# Side-chain changes in a minibinder against Mycoplasma genitalium MG115

## The starting design

The starting design was a 90-residue minibinder that laid a β-sheet and its loops across helices and strands of protein MG115 from Mycoplasma genitalium. All structures and effects on binding described here were computed, not measured.

Target sequence: MFANLIAEKLQKLQLSVATAESVTGGLLAHCLTSIDGASNYFNGGVIAYNNQVKINLLNVQSSTIANHGAVSSFCAREMAVGVKQKFQADVGIACSGIAGSKAVENKAIGLLFFCIIIGNKAYDFEFEMNQNNRKDNIELFTNKILESFHYLLTKLA

Starting binder sequence: MKIEKKDGKGLLALTYKTDDYEVIFYGASEKSKDKNPIYSVSLWRKDPNDPNGDDTFVAYVSTKKPISEEEGVELVEKVAKLADEELAKQ

Predicted complex (target, then binder):
Amino acid sequence: MFANLIAEKLQKLQLSVATAESVTGGLLAHCLTSIDGASNYFNGGVIAYNNQVKINLLNVQSSTIANHGAVSSFCAREMAVGVKQKFQADVGIACSGIAGSKAVENKAIGLLFFCIIIGNKAYDFEFEMNQNNRKDNIELFTNKILESFHYLLTKLA
Amino acid sequence: MKIEKKDGKGLLALTYKTDDYEVIFYGASEKSKDKNPIYSVSLWRKDPNDPNGDDTFVAYVSTKKPISEEEGVELVEKVAKLADEELAKQ
Repeated sequence: MFANLIAEKLQKLQLSVATAESVTGGLLAHCLTSIDGASNYFNGGVIAYNNQVKINLLNVQSSTIANHGAVSSFCAREMAVGVKQKFQADVGIACSGIAGSKAVENKAIGLLFFCIIIGNKAYDFEFEMNQNNRKDNIELFTNKILESFHYLLTKLA
Repeated sequence: MKIEKKDGKGLLALTYKTDDYEVIFYGASEKSKDKNPIYSVSLWRKDPNDPNGDDTFVAYVSTKKPISEEEGVELVEKVAKLADEELAKQ
């Protein structure tokens, strides 16, 4: 639902986007690219589904993961910085969270951290909601990220 | 209470905004081609402990159970009343 409105806003503002996804597994990028003309704003993304990928491709610090875990605001921010730089995008969006079956890092199922960087300004978000279903959590996480991105875009003049 | 209505290509938005906060309901309108839409209400406000802070959401609820426009208005009104009560405690 938000993808159409985001696409219009990105094209009007002439902003490009790159994504770094862990828990959402590619669904965020899928939603952003589901709109005709997505190549005008979508530069690409990384599915960083393990810690070594976060470190090697996105330059997440190993100490960040050691001290705070991969499911953390610190890791999500570093992923967003890394993907924005790697794809030379105006916007970097990254997420890390726990969708299902068992808790990890002593953190609850349904926990999501995401970061949206627009230009030089970073917006960090923490969200927690558990639908008691892995697929439903991934969809909810993706929708909340898109809603938040749309909200931030509406605040740009 | 004046709730603004917008329909952005099948995304129904019902918004109540004050100087202190914004309540936004999102749902599928009759124009929507989404087979499995998510209906949600968010409360957005600045963090009072961050004088240069940006808006962030303070509360969020969602469902895949369809919510009518009328029910959406009622949800916005309920969340707005709760937000007003919280502000009055300060």

Binder residues L11, I24, Y26 and W44 covered a largely nonpolar surface that included target F2, L5, F125 and Y151. Binder S42 hydrogen-bonded to target K144 and E147, while binder F57 and Y60 both lay against target F127 and K144. Salt bridges lined the rim.

Each mutant was made from, and compared with, the best design up to that point, called the reference. Changed positions always belong to the binder.

## F to Q at position 57 and Y to T at position 60

Introduced together, F to Q at position 57 and Y to T at position 60 improved the predicted affinity. Both sit on the binder's fifth strand. F57 had touched target F114, F125, F127 and K144, whereas Q57 kept only F125. T60 gave up the tyrosine's contacts with target M129 and L140 but stayed against F127 and added a hydrogen bond to K144. Polar neighbors may suit this lysine better than rings do, although neither change was tested alone. The mutant became the reference.

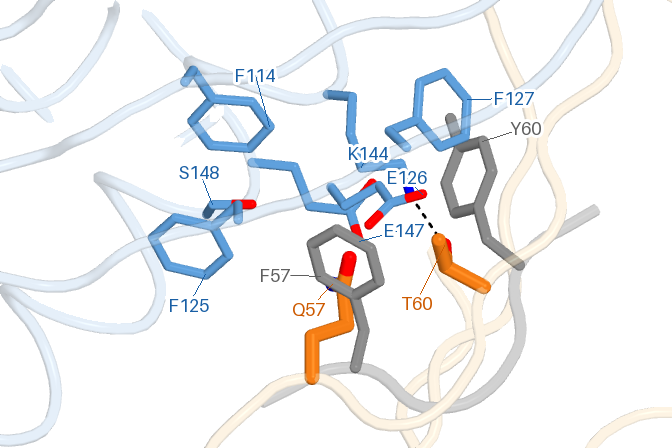
F to Q at position 57 and Y to T at position 60, with old side chains in gray, new ones in orange, and target residues including F125, F127 and K144 in blue. Only one of the repeated predictions is pictured each time, with dashes for its possible hydrogen bonds; the text goes by what most predictions agree on, which may be fewer bonds.

## T to W at position 60

Once T to W at position 60 was introduced, the modelled interaction weakened sharply. The mutant could not be placed reliably on the target, so its contacts were unknown. Tryptophan lacks the hydroxyl that threonine offered target K144, and its double ring may have been too bulky beside F127. T60 was retained.

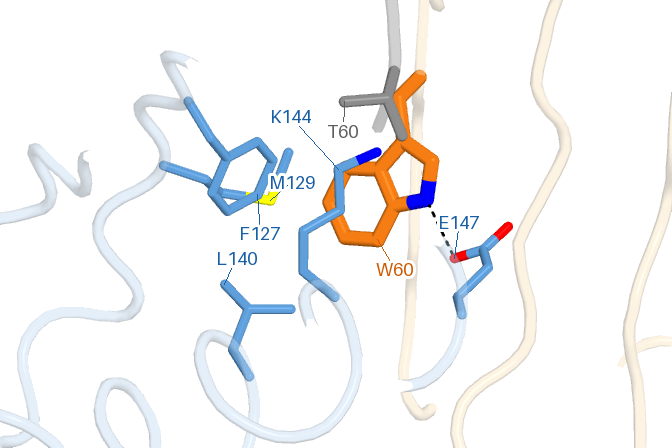
T to W at position 60, with target F127, M129, L140 and K144.

## S to D at position 62

The predicted consequence of S to D at position 62 was greatly weakened binding. In the reference, this fifth-strand serine hydrogen-bonded to target K144. Aspartate could in principle pair with a lysine, but no dependable bound structure emerged. One possible reason is the cost of stripping water from a carboxylate in a confined site. The change was dropped.

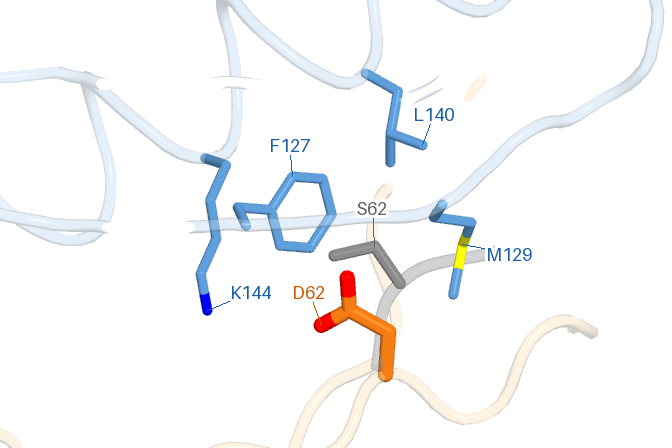
S to D at position 62, with target F127, M129, L140 and K144.

## W to F at position 44 and Q to F at position 57

With W to F at position 44 and Q to F at position 57, affinity was estimated to be close to that of the reference. On the fourth strand, W44 had reached target F125, S148 and Y151, while the smaller F44 reached only Y151. F57 spread over target F114, F125, E126 and K144, so packing gained at one site may have offset packing lost at the other. Neither change was kept.

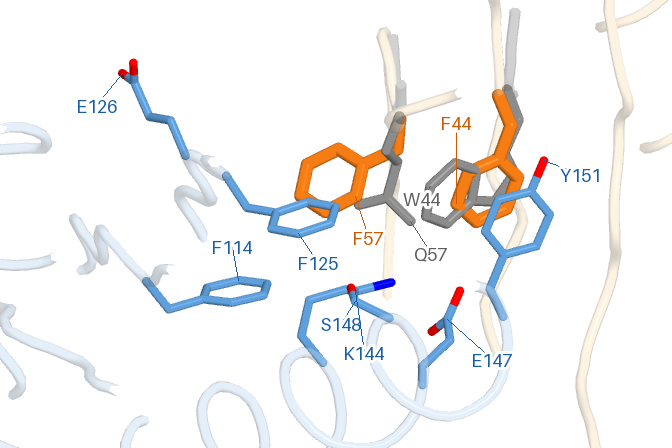
W to F at position 44 and Q to F at position 57, with target F114, F125, K144 and Y151.

## I to N at position 38 and S to W at position 62

Once I to N at position 38 and S to W at position 62 were made, the binder was expected to grip the target far more loosely than the reference did. The pair replaced a loop isoleucine that rested on target L140 and N143 and the serine that bonded to target K144. The resulting complex was too uncertain to interpret. Crowding by tryptophan was plausible, but the two effects could not be separated, and both changes were discarded.

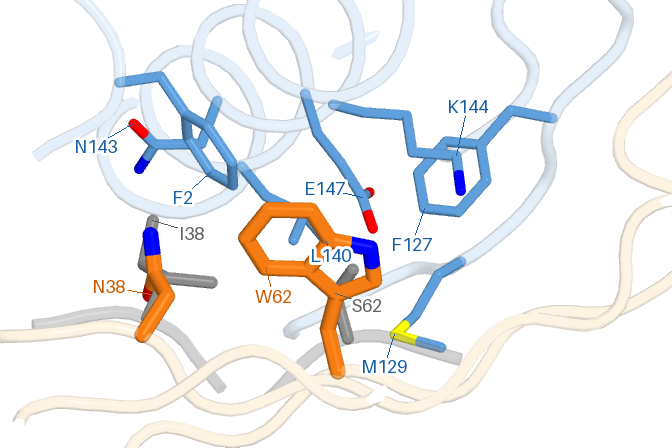
I to N at position 38 and S to W at position 62, with target F127, L140, N143 and K144.

## Q to E at position 57

Introduced alone, Q to E at position 57 gave a slightly improved computed affinity. Glutamine had lain against target F125, whereas the similarly sized glutamate formed a salt bridge with target K144. That lysine also exchanged its hydrogen bond with binder S62 for one with S42. The charge pair probably supplied the gain, perhaps limited by repulsion from nearby target E147. E57 was carried forward.

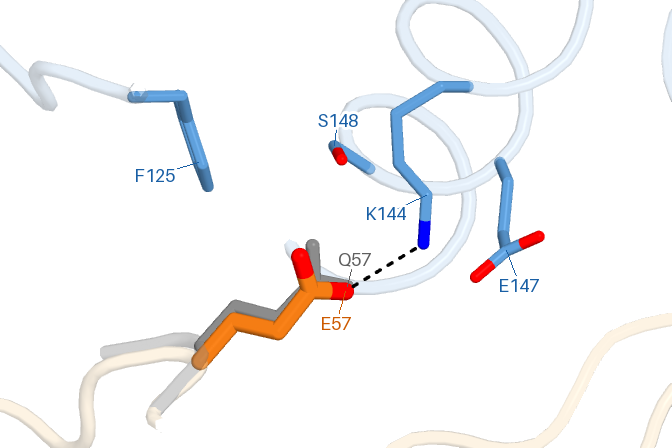
Q to E at position 57, with target F125, K144, E147 and S148.

## A to P at position 28 and W to Y at position 44

After A to P at position 28 and W to Y at position 44 were introduced, the predicted interaction persisted essentially unaltered. On the third strand, proline only grazed target M1, as alanine had. Y44 held target Y151 but lost F125, which binder E57 now touched, possibly in compensation. The reference stayed as it was.

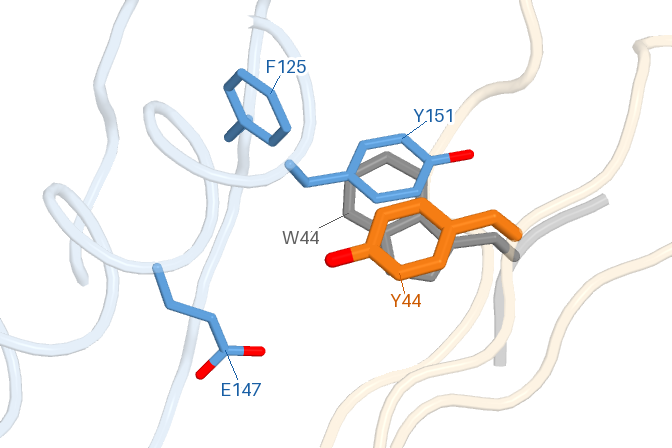
W to Y at position 44, with target F125, E147 and Y151.

## D to Y at position 34

The computed consequence of D to Y at position 34 was preserved binding. This loop residue already touched target M1, and tyrosine added a hydrogen bond to that residue's backbone, while binder S42 lost its bond to target E147. Chain ends are often mobile, so holding one may have offered little. The change was not adopted.

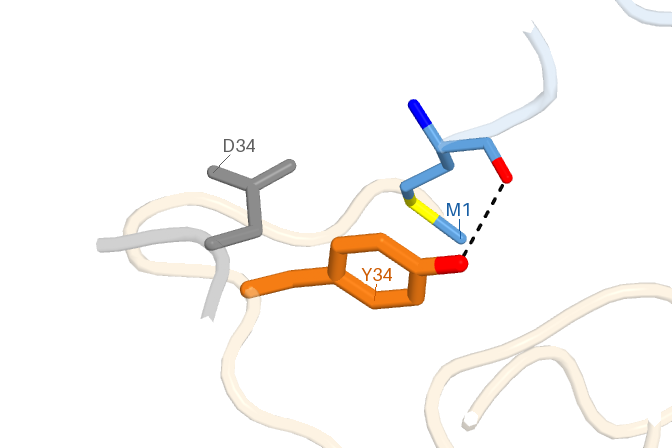
D to Y at position 34, with target M1.

## I to V at position 24

The affinity of the mutant with I to V at position 24 was estimated to be much higher than that of the reference. Both side chains met target Y151 from the third strand. Elsewhere, binder E22 gained contact with target Y151, and binder W44 with target L152. Removing one carbon may have let the sheet settle against this helix, although the contacts did not fully explain so large an effect. The mutant became the reference.

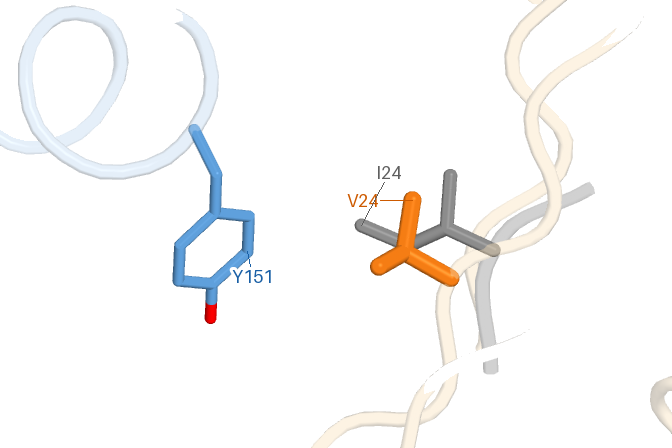
I to V at position 24, with target Y151.

## D to I at position 54

With D to I at position 54, the binder was predicted to hold the target about as tightly as the reference did. The loop aspartate had formed a salt bridge with target K121 and a hydrogen bond with Y123. Isoleucine replaced these with nonpolar contact against target Y123 and K155, apparently an even trade. The reference was unchanged.

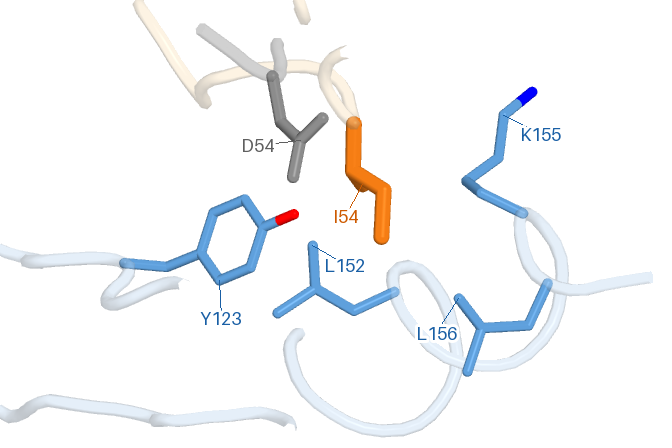
D to I at position 54, with the old binder overlaid on the new pose beside target Y123, L152, K155 and L156.

## D to I at position 54 and D to G at position 55

Together, D to I at position 54 and D to G at position 55 improved the modelled affinity. D55 had made no lasting contact in the reference, and G55 only brushed target Y123. However, I54 now reached target L152 as well as Y123 and K155, and binder D50 took over the salt bridge to target K121. Because I54 alone had been neutral, glycine made the difference in this setting, probably by letting the loop bend closer to the target. Both changes were kept.

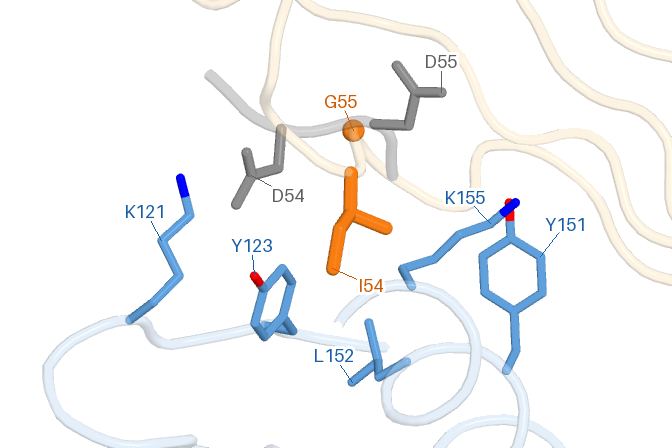
D to I at position 54 and D to G at position 55, with target K121, Y123, L152 and K155.

## G to E at position 8 and T to S at position 60

Once G to E at position 8 and T to S at position 60 were introduced, the predicted interaction strengthened slightly. The first-strand glycine had scarcely reached target L5. Glutamate lay against it, formed a salt bridge with target K9 and hydrogen-bonded to target H150. S60 preserved threonine's contact with target F127 and its hydrogen bond to K144. The new contacts arose at position 8, but neither change was isolated. Both entered the reference.

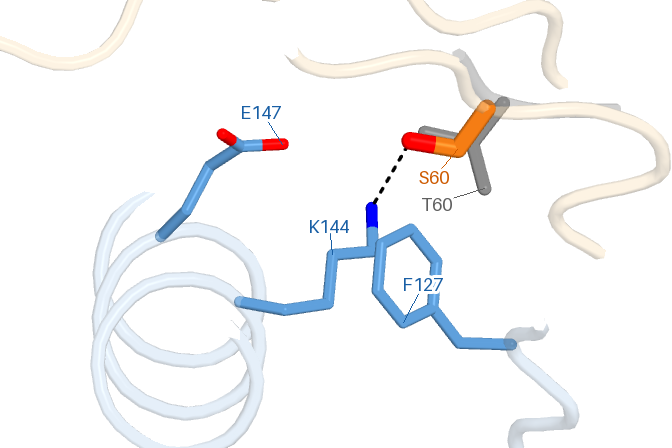
T to S at position 60, with target F127, K144 and E147.

## I to K at position 38 and E to F at position 57

The expected result of I to K at position 38 and E to F at position 57 was slightly weakened binding. K38 lost isoleucine's contact with target L140 and paired with E139, while binder K64 lost its salt bridge to target D136. F57 touched target F125, as glutamate had, but could not pair with K144. The new salt bridge seemingly fell short of repaying these losses, and the mutant was set aside.

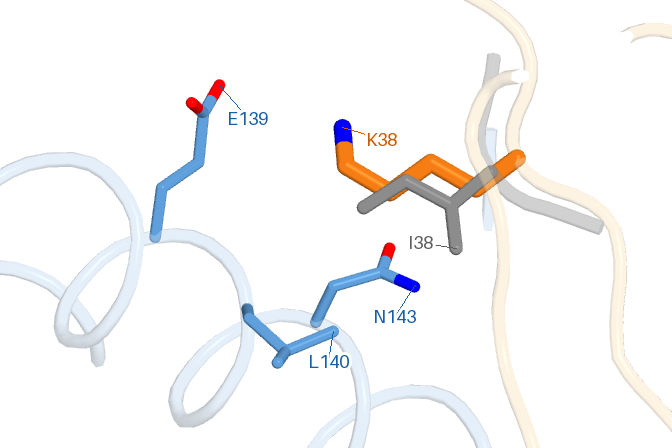
I to K at position 38, with target E139, L140 and N143.

## E to P at position 30

For E to P at position 30, the estimated affinity was close to that of the reference. Neither residue engaged the target consistently from this loop, which probably explained the tolerance. Peripheral contacts shifted, including loss of the salt bridge between binder D50 and target K121. E30 was retained.

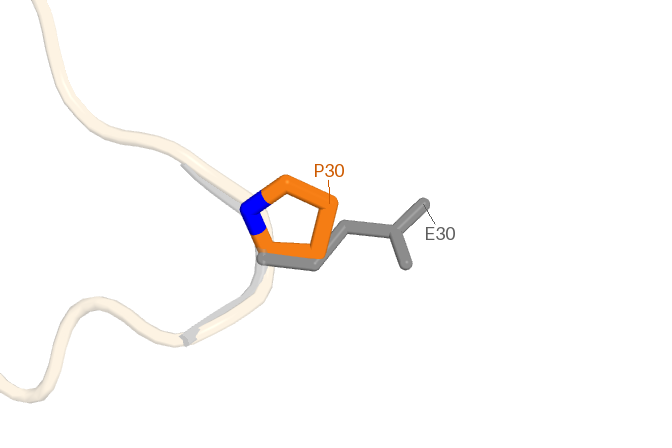
E to P at position 30, with no target residue near enough to be drawn.

## I to N at position 38 and E to W at position 57

Once I to N at position 38 and E to W at position 57 were made, the binder was predicted to grip more loosely than the reference did. N38 hydrogen-bonded to target N143 but no longer covered L140. W57 spread across target F114, F125, F127 and K144 at the expense of the salt bridge, and binder K64 again parted from target D136. Broader aromatic contact apparently did not make up for these losses, though the effect could not be assigned to either change. Neither was kept.

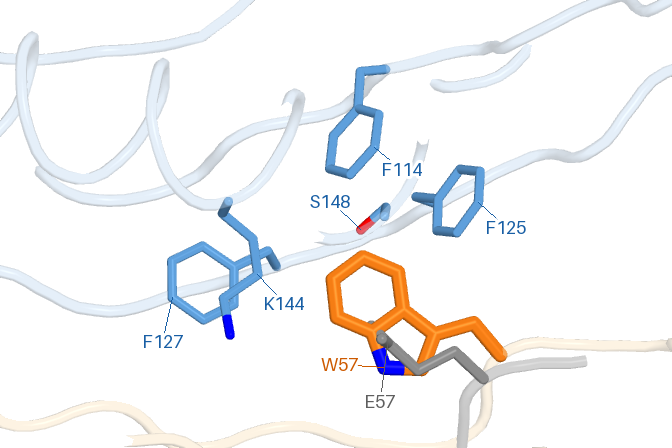
E to W at position 57, with target F114, F125, F127 and K144.

## The combined changes

The best design carried G to E at position 8, I to V at position 24, D to I at position 54, D to G at position 55, F to E at position 57 and Y to S at position 60. Its interface was modelled with confidence, and its predicted binding was far better than that of the starting design.

Final binder sequence: MKIEKKDEKGLLALTYKTDDYEVVFYGASEKSKDKNPIYSVSLWRKDPNDPNGIGTEVASVSTKKPISEEEGVELVEKVAKLADEELAKQ

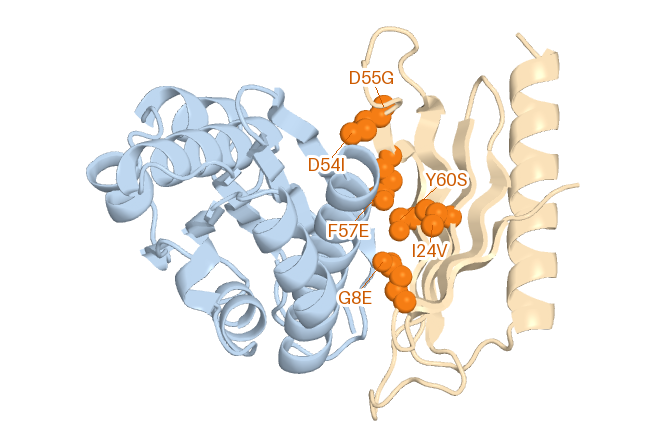
The whole final complex, with the target in pale blue, the binder in pale orange and side chains that differ from the start as orange spheres.

## What the predictions favored

The predictions favored close nonpolar packing around target Y151 and L152, supplied by a compact valine at binder position 24, an aromatic ring at 44, and isoleucine at 54 when glycine followed it. Binder L11 and Y26 covered target F2, and binder I38 covered target L140. Around target K144, they favored polar partners despite the neighboring phenylalanines: glutamate at 57, a small hydroxyl side chain at 60 and serine at 62. At the rim, binder E8, E22, D50 and K64 met the opposite charges of target K9, K155, K121 and D136, respectively.

The clearest things to avoid were tryptophan at 60 and aspartate at 62. Tryptophan at 62, polar residues at 38 and aromatic replacements for E57 were also disfavored, though only tested in pairs. The changes at positions 28, 30 and 34 offered no predicted gain.